# Design review: a minibinder against HapK

The site on the REDY-like protein HapK posed a problem of mixed chemistry. Its helices and strands presented greasy side chains among glutamates and glutamines, so a binder had to cover nonpolar surface while leaving polar groups with partners or access to water.

Target sequence: MLIFALFNLKPGVSVEAYEAWAKESDLPTVNALPSIASFRVFRTTGVLGSDAPPPFGYIEVLDVKDMEQFGADVSAAAMQEVAAAFQGMVEVTFLTTEELEA

Starting binder, a helical protein of 87 residues: SEFDEKVERLLDYLEKAIEGAIYSAILIVAPIAEKLRKGKIKSKEIKERAIKLIDEGIEKLKKEMPGEEGKKAIEELKKLKEYVKSQ

This is the structural model for those sequences.
């Protein structure tokens, strides 16, 4: 299952501080989880065909290959610490998805 | 049953997450909801435990995340609660 996180930084949170933390902590920790096929973080740069600001500053894509193991992984102490840091820096909406197939 | 045992393990993870970072608890809603789409809880005790843990998560969200983000997370937990009740 792909889980998407659509988020903005909270007021007063530095872009540099968030991105440094994401590169040093979030990305390595989540990508090391047994349940995760891949975890990627994107900074939005604009709306195609418009100069309007994007509705979210960032997008995370979490590719979960084992949903039962995912429950165990996110409940673990290292993930709890990463989740707490993320919670302190962002306002996020998590989206679960079902892939459409032809 | 094996189904009930797997649900109970996911509830163990939910309980641990509620004690820690509430975003971890929100993320665990996904594996629980997916499991419940594949079968039904047969044990009354497991259903009651699930409802209790969901209510504890809602109370923690009210205290820790009083804004719009917390309200959205509460709505997701309420949806899961109603799904468990319908089992």
């Amino acid at each position: 299952m792909l889980i998407f996180a659509l988020f903005n930084l909270k007021p007063g949170v530095s872009v540099e501080a968030y991105e440094a933390w994401a590169k040093e902590s979030d990305l390595p920790t989540v990508n090391a989880l047994p349940s995760i096929a891949s975890f990627r973080v994107f900074r939005t740069t604009g709306v195609l065909g418009s100069d309007a600001p994007p509705p979210f500053g960032y997008i995370e894509v979490l590719d979960v290959k084992d949903m039962e193991q995912f429950g165990a992984d996110v409940s673990a102490a290292a993930m709890q610490e990463v989740a707490a840091a993320f919670q302190g820096m962002v306002e996020v909406t998590f989206l679960t998805t079902e892939e459409l197939e032809a | 049953s094996e189904f009930d045992e797997k649900v109970e393990r996911l509830l163990d993870y939910l309980e641990k997450a509620i004690e820690g970072a509430i975003y971890s608890a929100i993320l665990i809603v996904a594996p629980i909801a997916e499991k419940l789409r594949k079968g039904k809880i047969k044990s009354k005790e497991i259903k009651e435990r699930a409802i209790k843990l969901i209510d504890e998560g809602i109370e923690k969200l009210k205290k820790e995340m009083p804004g719009e983000e917390g309200k959205k997370a509460i709505e997701e937990l309420k949806k899961l609660k109603e799904y468990v009740k319908s089992q």

All structures and binding outcomes here were computed, not measured. Each mutant was made from and compared with the parent, meaning the best design so far.

## Mutant 1

The predicted outcome of Y to R at position 13 and E to M at position 69 was a large loss of binding. In the parent, binder Y13 in helix 1 lay against target G71 and A72, while binder E69 in helix 4 touched target E91 and hydrogen-bonded to the V92 backbone. The mutant could not be placed reliably, so its contacts were unknown, and the parent stayed.

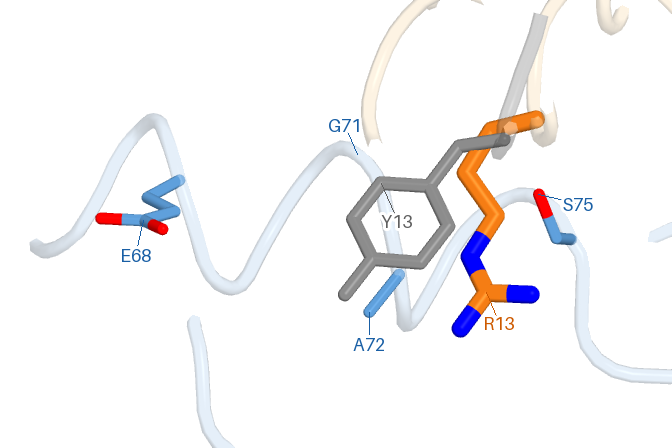
Y to R at position 13, with the old side chain gray, the new one orange, and target E68, G71, A72 and S75 blue. Only one of the repeated predictions is pictured each time, with dashes for its possible hydrogen bonds; the text follows the consensus of the predictions, so the two can differ.

## Mutant 2

For Y to W at position 13 and A to Y at position 30, the predicted change in binding was a large decrease. Binder A30 in helix 2 had only grazed target M67 and T96. Either larger ring may have crowded the interface, but no dependable complex emerged to show this. Both were dropped.

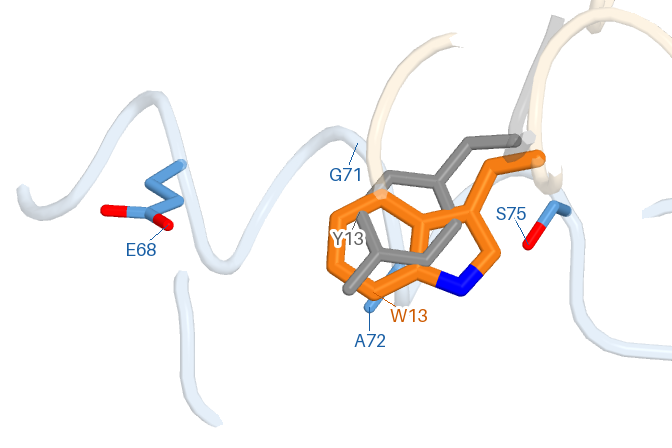
Y to W at position 13, near target E68, G71, A72 and S75.

## Mutant 3

In the mutant with K to A at position 16 and E to P at position 69, the binder's modelled hold was weaker. Binder K16 had rested on target S75 and made a backbone hydrogen bond with Q80. Proline could not replace the E69 side chain's hydrogen bond to target V92. The mutant's placement was uncertain, leaving the cause open, and the parent stayed.

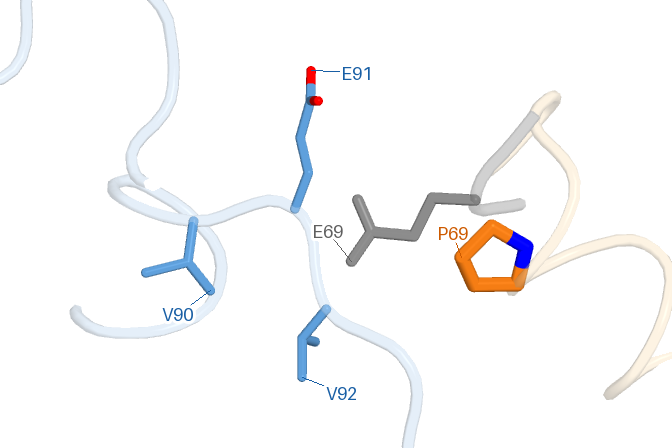
E to P at position 69, beside target V90, E91 and V92.

## Mutant 4

Next came A to S at position 21 and Y to F at position 23. The pair helped predicted binding and was carried forward. Binder S21, in a loop, kept alanine's contacts with target A83 and A84 but exchanged a backbone hydrogen bond with Q80 for a hydrogen bond to Q87. Binder F23 in helix 2 still met target F86, Q87, V92 and F94, and added V90.

Binder E64 also gained a hydrogen bond to target Q87, while binder E69 lost its bond to target V92 and sat near the like-charged E91. Removing a hydroxyl from greasy surroundings and adding one beside an amide were both plausible benefits.

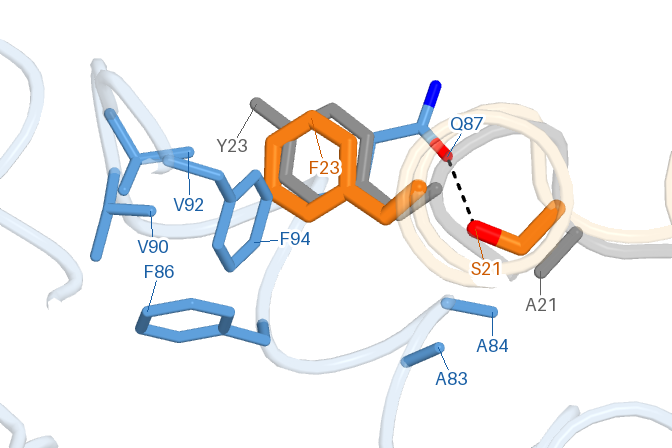
Y to F at position 23 and A to S at position 21, among target A83, A84, F86, Q87, V90, V92 and F94.

## Mutant 5

With F to L at position 23 and E to M at position 69, predicted binding weakened. Binder L23 touched target A83, Q87 and F94 but gave up F86, V90 and V92. Binder M69 retained target V92 and removed the repulsion with E91, which apparently did not make up for the missing ring. Neither was kept.

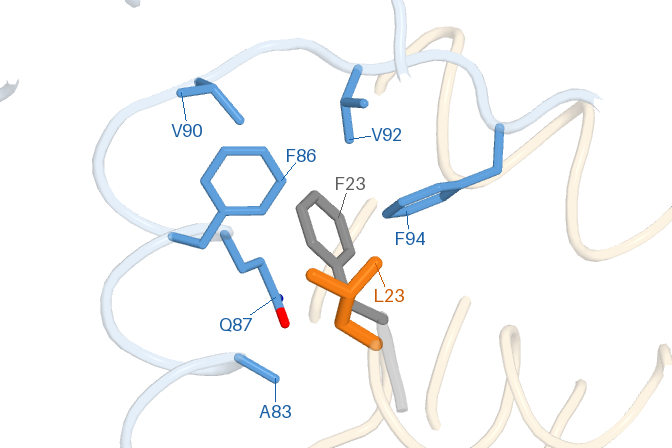
F to L at position 23, among target F86, Q87, V90, V92 and F94.

## Mutant 6

The mutant with K to R at position 6 and K to L at position 72 was predicted to bind better, and became the parent. Binder K6 had simply leaned on target E68, whereas R6 formed a salt bridge with it. Binder position 72 only brushed target T93 before and after, so arginine's long, positively charged side chain seemed the likelier contributor, though it was never tested alone.

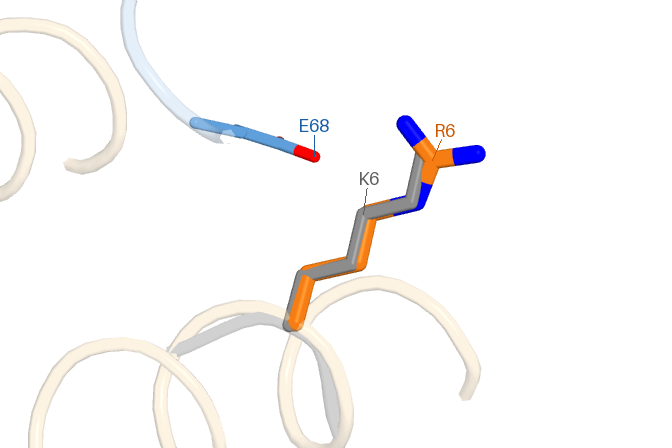
K to R at position 6, beside target E68.

## Mutant 7

The computed outcome of I to V at position 22 and E to M at position 64 was a loss of binding. Binder V22 made closer contact with target Q87, including a backbone hydrogen bond. Binder M64 in helix 3, however, lost glutamate's hydrogen bond to that same residue, which may have outweighed the gain. The parent stayed.

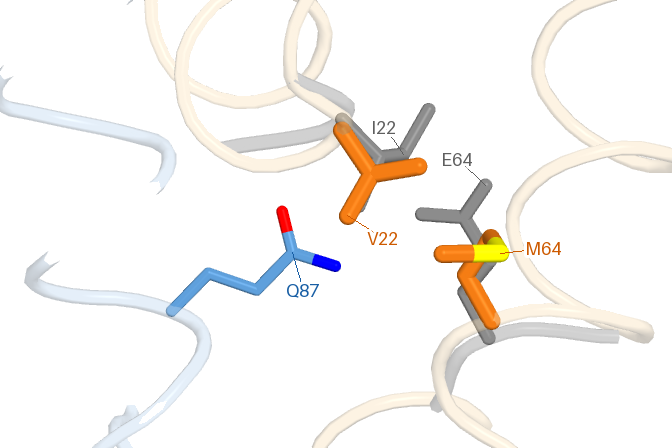
I to V at position 22 and E to M at position 64, around target Q87.

## Mutant 8

For Y to Q at position 13 and A to N at position 30, the expected change in binding was a steep decrease. Binder Y13 had covered target G71, A72 and S75, small residues that probably suited a flat ring, and binder A30 had skimmed a largely nonpolar patch. No trustworthy complex was available to separate the two polar replacements, and both were dropped.

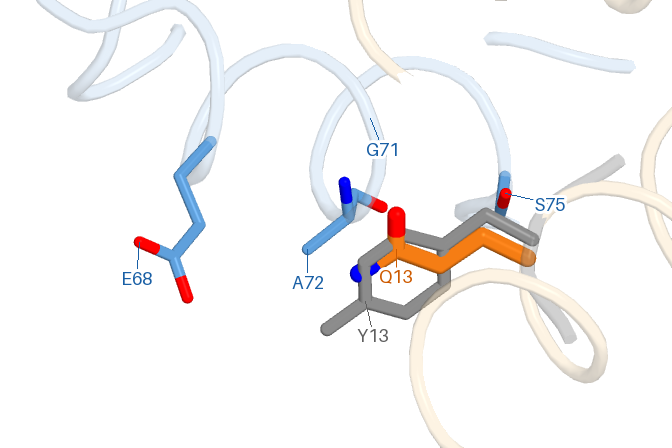
Y to Q at position 13, near target E68, G71, A72 and S75.

## Mutant 9

In the mutant with E to D at position 34 and K to L at position 35, the predicted hold was stronger, and both mutations were carried forward. Binder D34 kept the contact with target M67, while binder L35 gave up lysine's salt bridge to target E68. Binder L10 and L27 gained contact with target E68 and V74 respectively, and binder S24 lost its hydrogen bond to the latter's backbone. These mixed changes did not clearly explain the gain.

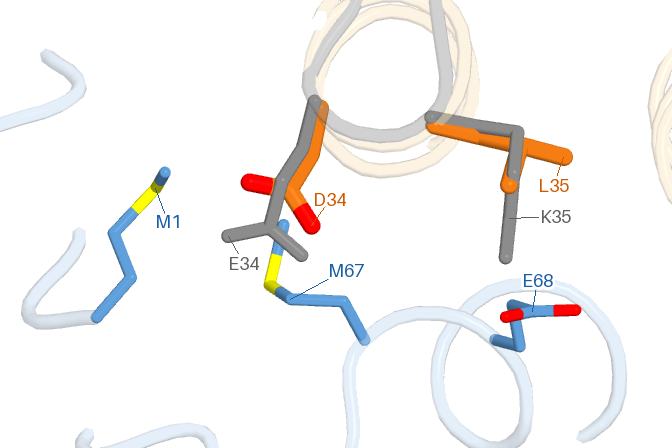
E to D at position 34 and K to L at position 35, near target M1, M67 and E68.

## Mutant 10

Next came D to S at position 12 and I to V at position 22. They hurt predicted binding badly and were dropped. Binder position 12 had no lasting target contact in either form, and V22 added packing against target Q87. However, binder S21 lost its hydrogen bond to that glutamine, and binder L27 and I28 came off target F70 and V74 respectively, suggesting that helix 2 sat less well.

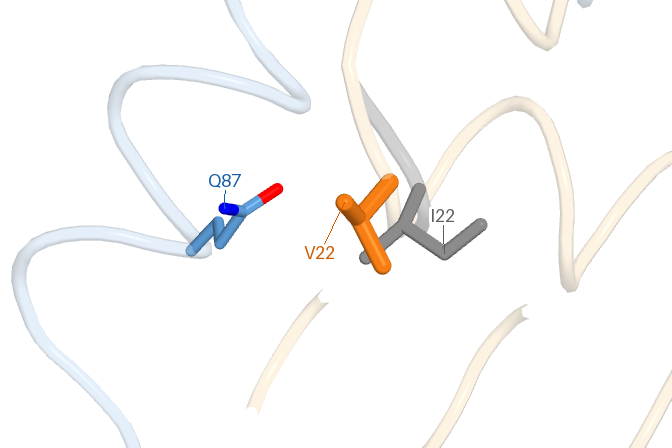
I to V at position 22, beside target Q87.

## Mutant 11

With E to P at position 69 and Q to M at position 87 of the binder, predicted binding held roughly steady, and the parent stayed. Binder P69 left target E91, kept V92 and reached T93, while binder position 87 remained outside the interface. This tolerance of proline hinted that losing K16 had been the problem in mutant 3, although that parent differed.

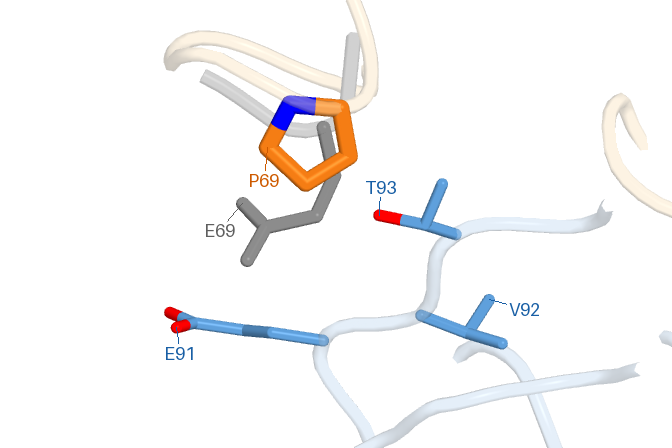
E to P at position 69, beside target E91, V92 and T93.

## Mutant 12

The mutant with S to Y at position 21 and F to L at position 23 was predicted to bind worse and was set aside. Binder Y21 touched only target A84, losing serine's hydrogen bond to Q87. Binder L23 gained a backbone hydrogen bond with target Q87 but lost V90 and F94, and binder K16 let go of target S75 and Q80. Leucine again covered less of the greasy patch.

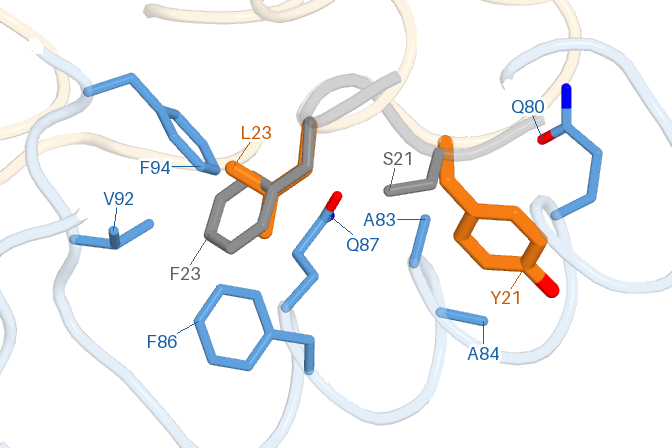
F to L at position 23 and S to Y at position 21, among target Q80, A84, F86, Q87, V92 and F94.

## Mutant 13

The modelled outcome of I to V at position 28 and E to P at position 69 was no real change in binding. The shorter binder V28 scarcely reached target V74, and binder P69 touched only target V92. Binder S24 gained hydrogen bonds to target Q80 and the V74 backbone, perhaps offsetting the lost packing. The parent stayed.

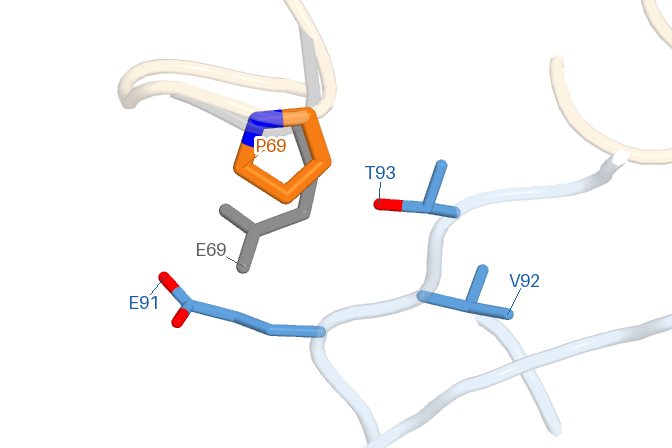
E to P at position 69, near target E91, V92 and T93.

## Mutant 14

For S to N at position 21 and F to Y at position 23, the computed change in binding was a large decrease. Binder N21 kept serine's contacts and added a backbone hydrogen bond with target Q80, while binder Y23 lost target V90. Binder K16 and E64 lost their bonds to target Q80 and Q87 respectively. The restored ring hydroxyl or the rearranged hydrogen bonds may have been responsible, and neither mutation was kept.

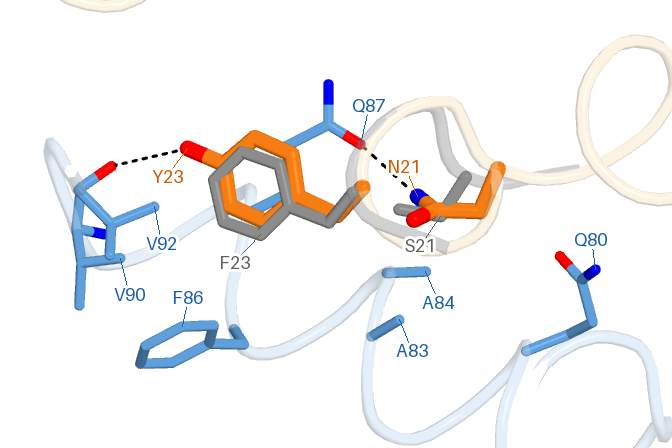
F to Y at position 23 and S to N at position 21, among target Q80, A83, A84, F86, Q87, V90 and V92.

## Mutant 15

In the mutant with L to F at position 10 and L to I at position 72, the expected hold was weaker. Binder F10 kept target E68 and added G71, and binder I72 settled more closely on target T93. The added contacts did not explain the loss, and the parent stayed.

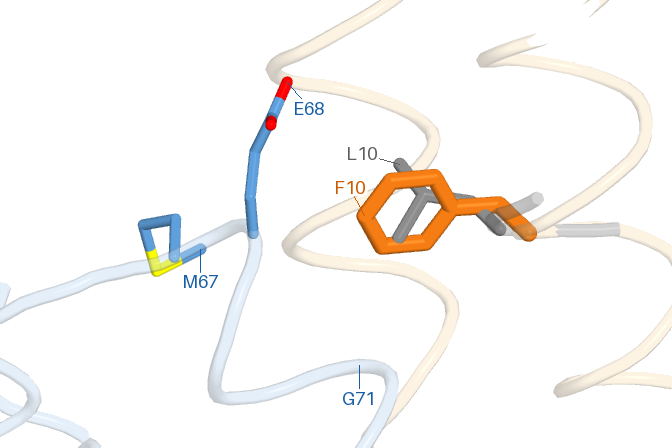
L to F at position 10, near target M67, E68 and G71.

## Mutant 16

Next came A to T at position 30 and E to Y at position 64. They hurt predicted binding severely and were dropped. Binder T30 pressed against target M1, M67 and T96, where alanine had made little or no contact. Binder Y64 lost the hydrogen bond to target Q87 and found no steady replacement. Crowding, the missing bond or both could have accounted for the loss.

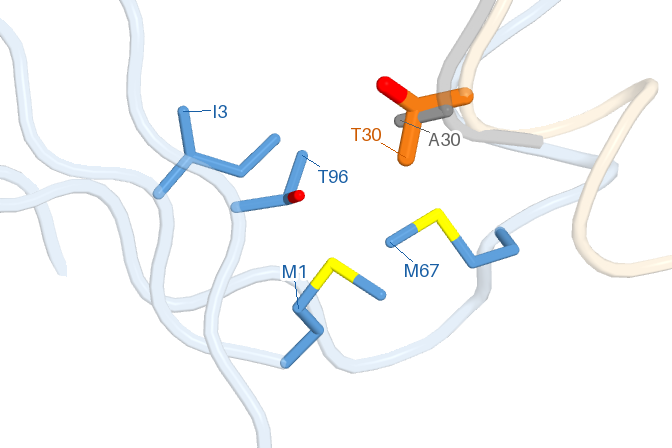
A to T at position 30, near target M1, I3, M67 and T96.

## What the target wants from a binder

The best design was mutant 9, predicted to bind far better than the start. It carried R6, S21, F23, D34, L35 and L72.

Final sequence: SEFDERVERLLDYLEKAIEGSIFSAILIVAPIADLLRKGKIKSKEIKERAIKLIDEGIEKLKKEMPGEEGKLAIEELKKLKEYVKSQ

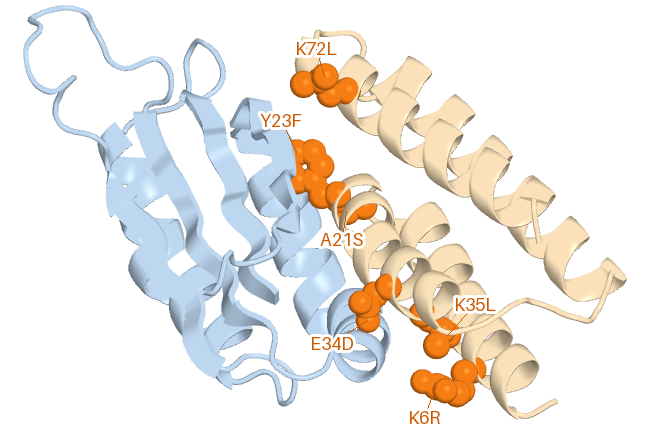
The final complex, with the target pale blue, the binder pale orange and side chains that differ from the start as orange spheres.

The predictions favored a nonpolar face on binder helix 2, with F23 against target F86, V90, V92 and F94, and binder I26, L27, I28 and P31 spread over target F94, F70, V74 and M67. Around it they favored polar partners: binder S21, E64 and the I22 backbone for target Q87, binder K16 for target S75 and Q80, and binder R6 for target E68. Tyrosine at binder position 13 appeared to suit the small residues around target G71, while position 69 accepted either glutamate or proline.

The predictions disfavored mutants that replaced binder Y13, enlarged A30, shortened I22, removed the E64 carboxylate, or put leucine or tyrosine in place of F23. Because every mutation came paired with another, these preferences remained inferences about individual positions.